The target is a RidA family protein from Alphaproteobacteria: MVKHVISGPGMEGLPLSEAVRAGDFIFISGMVGFGPDGRIVEGGVAAETDRIMADAADLLKRAGASLADIVKVSICLTDANDFAAFNEAYARYFRKDPPARVSLVADLTIDARVEMDFVAYTGK

The starting design is a 79-residue minibinder: SDDSDKLARFDFRVEKLDDDGEVVGEYDISPVGAQADEDDPDDLADLLEEARAAVVKIVRDPLGDDNVRVVVENIEVDV

Backbone model:
């Protein structure tokens, strides 16, 4: 299987790809809610989630896919008390046939409330 | 069909007001999105109101500001 790197504006010099296509699958690196100024957006976990989902949608569109192709989401929250607000924002993007999901609480390497990664499947 | 799998994205301008109703600033709020049926305009209107409510909640709860004006600037539905 040939690995195909999908790149866009991001964290130059880091040992990671923004996304990787392998056959019918697209693997998306963990995303946090960076705004256009390079800082985490204000507004708490809900705003960060909306930023992440917008960026994920844009990346998938560049890859010829969409949010509907997401089959797995991994979520890390830095505060268990954010789960309800996170889940409310998240649910707007996956109203029908939501992907498989795991969520956990842990510290992040960046000062953010949430980080998410995604796997998309473009096959039949 | 996959029409129910499209993303609606709503851009809002959130203006901070003073006690006289004059604009004294803005909040930089991320676009709010939702899964949508592009072919059903009633769904899009409902989603807009849900997105507006989400912005108001963000401003009132974590940002702590009750005195704002929320204006929709752009609506986009992607395929």
């Amino acid at each position: 299987m040939v690995k195909h790197v999908i790149s866009g504006p991001g964290m130059e010099g880091l040992p990671l790809s923004e996304a990787v296509r392998a056959g019918d699958f697209i693997f998306i690196s963990g995303m946090v809610g960076f705004g256009p100024d390079g800082r985490i957006v204000e507004g708490g976990v809900a705003a960060e989630t909306d930023r992440i989902m917008a960026d994920a949608a844009d990346l998938l569109k560049r890859a010829g896919a969409s949010l509907a192709d997401i089959v797995k989401v991994s979520i890390c929250l830095t505060d268990a008390n954010d789960f309800a607000a996170f889940n409310e924002a998240y649910a707007r993007y996956f109203r029908k046939d939501p992907p498989a999901r795991v969520s956990l609480v842990a510290d992040l390497t960046i000062d953010a409330r949430v980080e998410m990664d995604f796997v998309a499947y473009t096959g039949k | 069909s996959d029409d129910s799998d499209k993303l609606a994205r709503f851009d809002f301008r959130v203006e901070k007001l003073d006690d006289d109703g004059e604009v004294v600033g803005e909040y930089d709020i991320s676009p709010v999105g939702a899964q949508a049926d592009e072919d059903d305009p009633d769904d899009l209107a409902d989603l807009l109101e849900e997105a507006r409510a989400a912005v108001v909640k963000i401003v009132r709860d974590p940002l702590g500001d009750d005195n704002v004006r929320v204006v929709v600037e752009n609506i986009e539905v992607d395929v």

The site spans two helical stretches of the target and their adjoining loops. One stretch offers the small side chains of A46, A47 and A54 among the charges of D50, R51 and D58, with G43 in the preceding loop. The other carries E88, R92 and Y93 and leads into a loop bearing R95 and K96. All structures and effects on binding here are computed, not measured, and reflect a prediction model's judgment of the interface. Each trial modifies the template, meaning the best design so far, and is compared with it.

## Trial 1: D5W

D5W, in the binder's first strand, gives a far better predicted binder. The aspartate lies against target A68, whereas the tryptophan rests on target R95 and K96. An indole ring plausibly suits these side chains, which offer long hydrocarbon stems and positive tips. Binder D2 also gains a salt bridge to target K96. W5 enters the template.

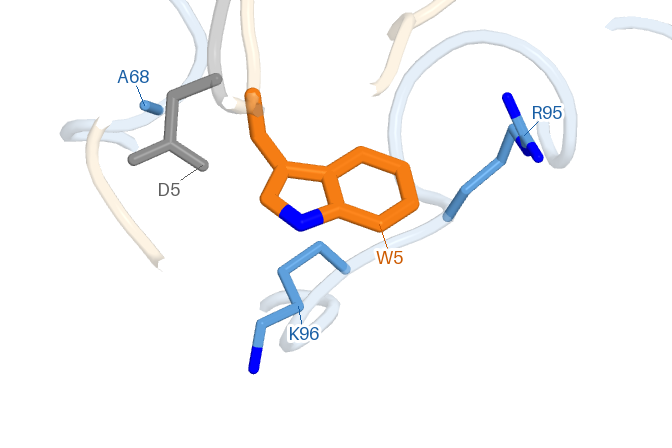
D5W with target A68, R95 and K96; close-ups show the old side chain gray, the new one orange and target residues blue. Each close-up shows one of several predicted models, with close polar atoms joined by dashes; only those that persist from model to model count as bonds in the text.

## Trial 2: A36P and K57I

Together, A36P and K57I rank far worse and are dropped. Binder A36, in the third strand, only grazes target R95, while the binder's helical K57 pairs with target E88. The variant cannot be placed reliably on the target. Proline may distort the strand and isoleucine cannot keep the salt bridge, but their effects are not separated.

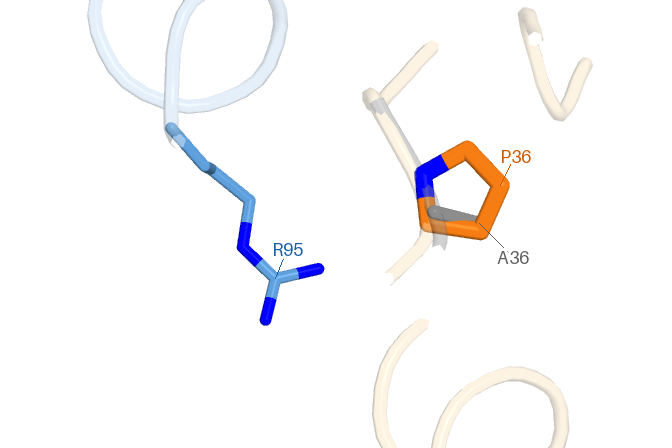
A36P beside target R95.

## Trial 3: V32P

The loop substitution V32P is predicted to be very harmful, so the template stands. Valine sits against target D50, and with proline no dependable binding arrangement emerges. Proline's restricted backbone may fit this template poorly, though the contacts do not establish a cause.

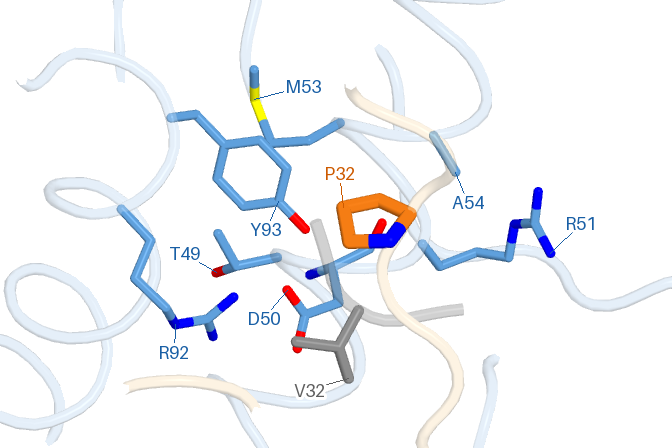
V32P laid onto the earlier design's pose, with target T49, D50, R51, M53, A54, R92 and Y93.

## Trial 4: R9F and P62D

With R9F and P62D the design ranks better. In the first strand, binder R9 forms a salt bridge with target D58 and a hydrogen bond to the backbone of target A54. Phenylalanine trades these for packing against target A54 and Y93. In the binder's helix, D62 keeps proline's contact with target G43, adds G44 and pairs with target R113. Either the nonpolar packing or the new charge pair could account for the gain, and both substitutions are carried forward.

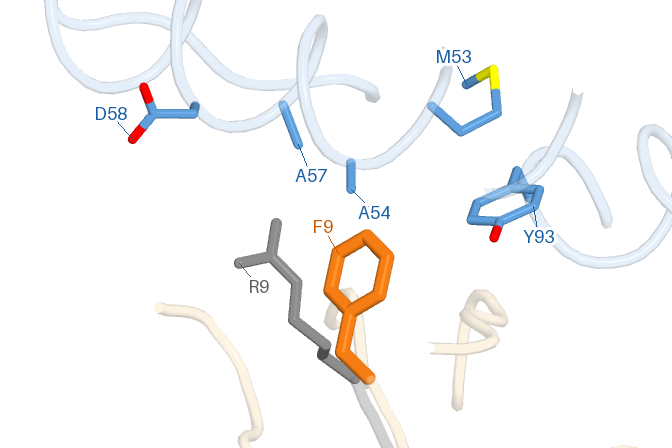
R9F with target M53, A54, A57, D58 and Y93.

## Trial 5: G33Y and D62N

Combining G33Y with D62N makes a far poorer predicted binder, and neither is kept. Binder G33, in the third strand, hydrogen-bonds through its backbone to target R92 and Y93, an approach that may leave no room for a ring. Asparagine removes the charge that pairs binder D62 with target R113. The variant's placement is too uncertain to reveal new contacts.

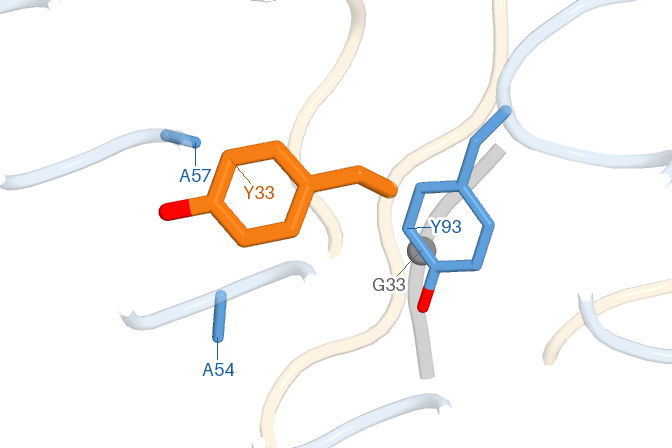
G33Y with target A54, A57 and Y93.

## Trial 6: V32P

On the present template, V32P ranks about the same and is not adopted. Valine's packing against target D50 gives way to glancing contacts with target D50, R92 and Y93. The contrast with trial 3 shows that context matters: the same proline is tolerated once the binder carries F9 and D62.

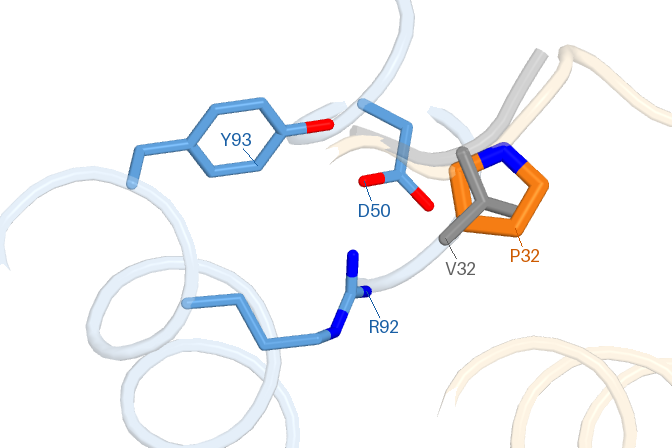
V32P near target D50, R92 and Y93.

## Trial 7: S30P

S30P is predicted to be harmless, without improving on the template. This loop serine scarcely reaches target V41 and R51, whereas the proline ring settles against target V41, A47 and R51. Elsewhere, binder F9 gains target A57 and binder E50 loses target R92, so gains and losses may cancel. Serine stays.

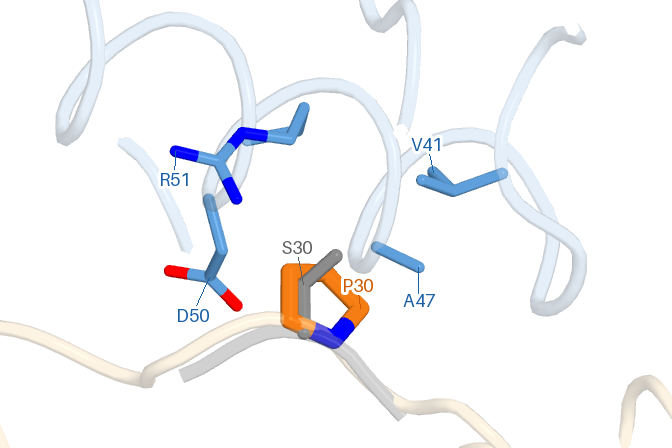
S30P with target V41, A47, D50 and R51.

## Trial 8: G33Y and D62H

The pair G33Y and D62H ranks far worse and is set aside. No trustworthy complex is modelled. Histidine, like asparagine, offers target R113 no negative charge, and tyrosine may again obstruct the binder's backbone bonds to target R92 and Y93. This pairing cannot apportion the damage.

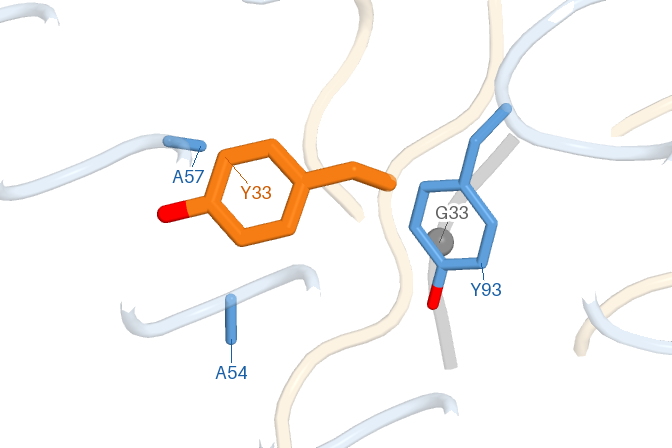
G33Y beside target A54, A57 and Y93.

## Trial 9: W5E and K57R

A far poorer predicted binder results from W5E with K57R, leaving the template unchanged. Glutamate loses tryptophan's packing against target R95 and K96 and finds no lasting partner, despite their opposite charge. Binder R57 preserves the salt bridge to target E88. Loss of the ring is therefore the likelier cause, consistent with tryptophan's advantage over aspartate in trial 1.

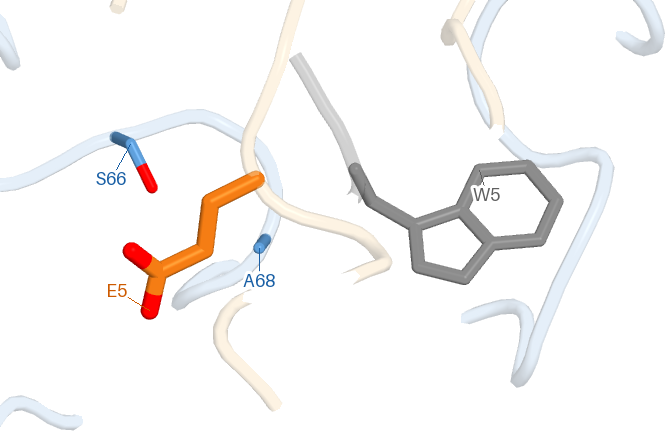
W5E with target S66 and A68, the old binder laid onto the new pose.

## Trial 10: G33D and A34E

G33D and A34E are jointly predicted to be very harmful and are discarded. In the template, binder G33 bonds to target R92 and Y93, and binder A34 leans on that same arginine. Acids might seem suited to such a neighbour, yet the variant has no well-defined placement. Crowding, or repulsion from target D50, may outweigh any attraction.

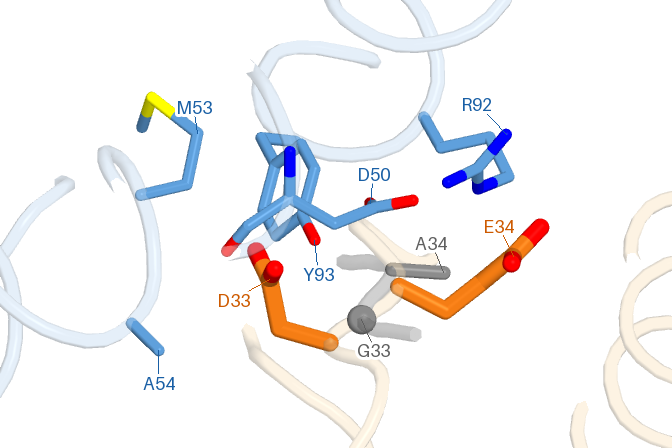
G33D and A34E laid onto the earlier design's pose, with target D50, M53, A54, R92 and Y93.

## Trial 11: L47R and E50R

Placing L47R and E50R in the binder's helix makes the design rank far worse, and both are rejected. Binder L47 just brushes target R95, and binder E50 lies against target R92. The new arginines would face positive charges, so repulsion is a reasonable inference, although the modelled complex is too uncertain to show it.

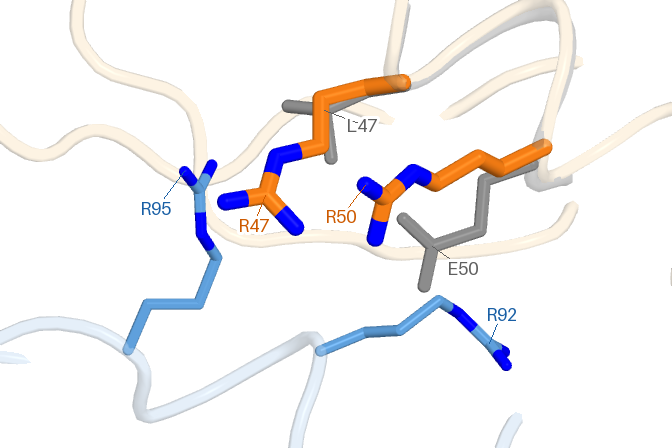
L47R and E50R laid onto the earlier design's pose, with target R92 and R95.

## Trial 12: P31I

P31I yields a poorer predicted binder, so this loop keeps its proline. Both side chains only skim target D50 and R51, with isoleucine also grazing A54. Changes elsewhere may matter more. Binder D28 approaches the like charge of target D37, and the binder's helix loses contacts with target G44, A47 and R92, although binder F9 and I29 gain packing. Proline probably serves to shape the loop.

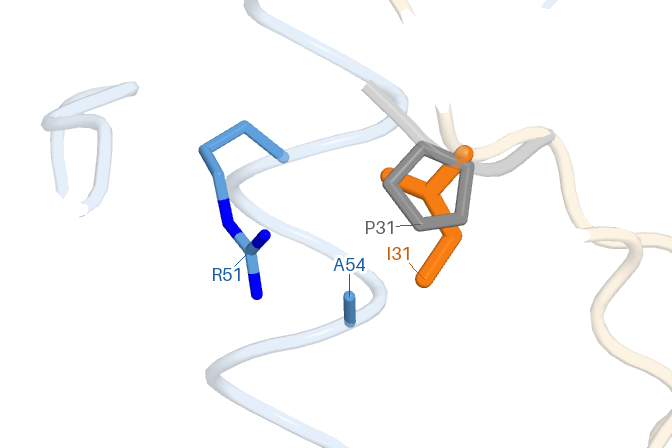
P31I near target R51 and A54.

## Trial 13: G33Y

G33Y alone ranks far worse, and glycine is retained. Even with binder D62 intact, the complex cannot be modelled with confidence, so tyrosine is sufficient for a loss like those in trials 5 and 8. The backbone bonds to target R92 and Y93 appear to need the close approach that glycine allows.

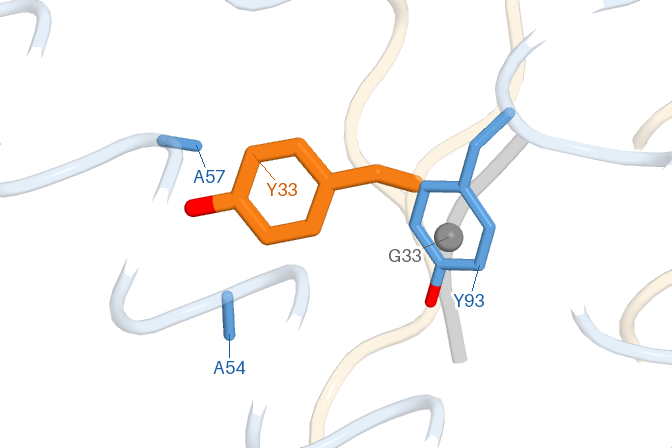
G33Y and target residues A54, A57 and Y93.

## Trial 14: D37I and D43E

D37I with D43E is predicted to be harmful and is not carried forward. Isoleucine in the third strand packs against target R95, which binder D37 hardly reaches. In the helix, however, binder E43 loses the salt bridge that D43 makes to that arginine, and binder D62 also parts from target R113. The lost charge pairs may outweigh the added packing: preserving a charge need not preserve its geometry.

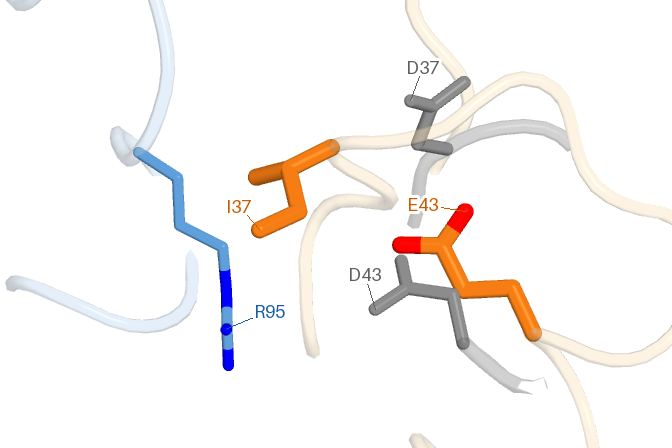
D37I and D43E around target R95.

## Trial 15: A34M and D78P

The variant bearing A34M and D78P is a far poorer predicted binder, and the template holds. Methionine contacts target R92 just as alanine does, while proline gives up a marginal contact with target K61. Binder V32 and E50 lose their packing against target D50 and R92, respectively. Methionine's bulk could shift the interface, or proline could disturb the fourth strand; the contacts do not decide between them.

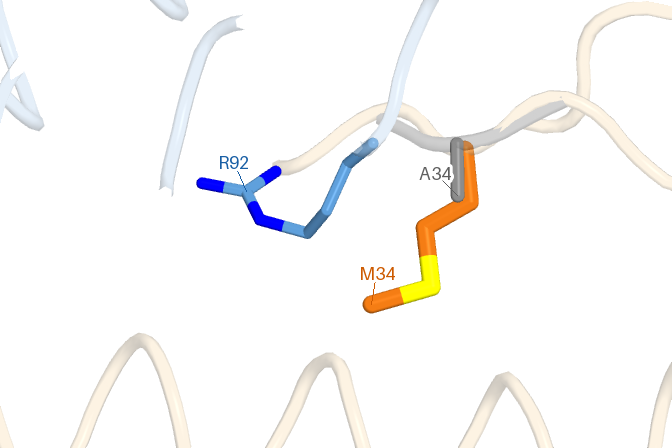
A34M against target R92.

## Trial 16: S30P and V32P

Made together, S30P and V32P rank better, and both join the template. Binder P30 packs against target V41, A47 and R51, where serine makes little contact, while P32 loosens valine's contact with target D50. Each was neutral alone in trials 6 and 7, with the same local contacts. Flanking binder P31, they create three consecutive prolines, which may hold the loop in a shape suited to the site.

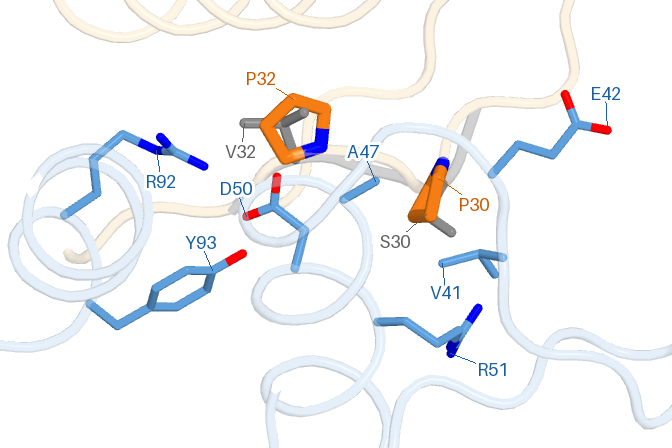
S30P and V32P with target V41, E42, A47, D50, R51, R92 and Y93.

## Trial 17: P30A and L63F

P30A combined with L63F ranks about level with the template, which is kept. Alanine reduces proline's packing to faint contacts with target A47, D50 and R51. In the helix, phenylalanine rests on target E42, which leucine only brushes. Binder D62 gains a hydrogen bond to the backbone of target G44, while binder K57 loses its salt bridge to target E88. These changes may offset one another.

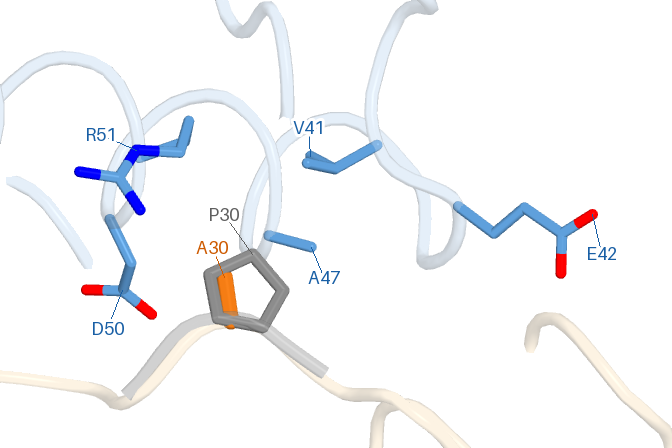
P30A with target V41, E42, A47, D50 and R51.

## Trial 18: P30A

By itself, P30A is predicted to be harmful, and proline remains. Alanine still packs against target R51 but no longer against V41 or A47, and it presumably leaves the loop more flexible. The comparison with trial 17 suggests that L63F compensates when the binder carries A30.

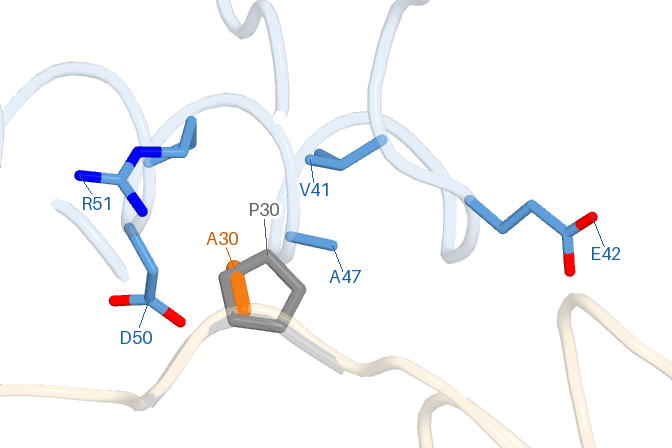
P30A beside target V41, E42, A47, D50 and R51.

## What the target wants

The best design overall comes from trial 16 and carries D5W, R9F, S30P, V32P and P62D. It ranks far better than the start, with a confidently predicted interface.

Its sequence is: SDDSWKLAFFDFRVEKLDDDGEVVGEYDIPPPGAQADEDDPDDLADLLEEARAAVVKIVRDDLGDDNVRVVVENIEVDV

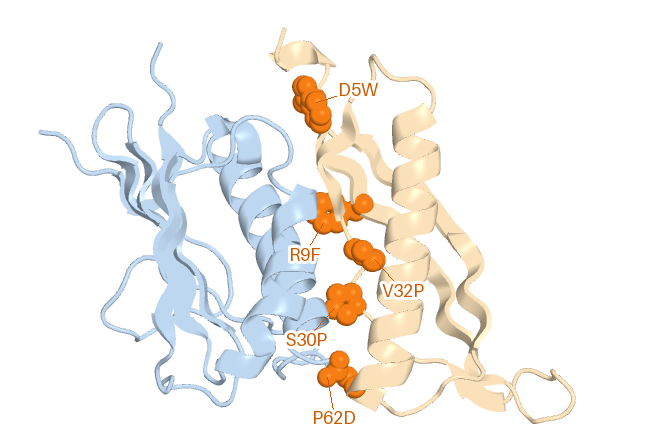
The final complex, with the target pale blue, the binder pale orange and side chains that differ from the start as orange spheres.

The predictions favor aromatic and nonpolar side chains along the binder's first strand: W5 on target R95 and K96, L7 on target L67 and Y93, and F9 on target A54 and Y93. Only tryptophan's benefit is shown in isolation. In the third strand they favor glycine at 33, with A34 and Q35 continuing a close, hydrogen-bonded approach to the target between R92 and K96. The preceding binder loop does best with prolines at 30 to 32, in a design that already has F9 and D62.

In the favored helix, binder I58 covers target G43, A46 and A47, while binder D43, K57 and D62 meet opposite charges at target R95, E88 and R113, respectively. The predictions disfavor bulk at binder position 33, an acid in place of W5, and isoleucine at 31 or alanine alone at 30. Paired substitutions also caution against acids at 33 and 34, prolines within the strands, and arginines facing target R92 and R95.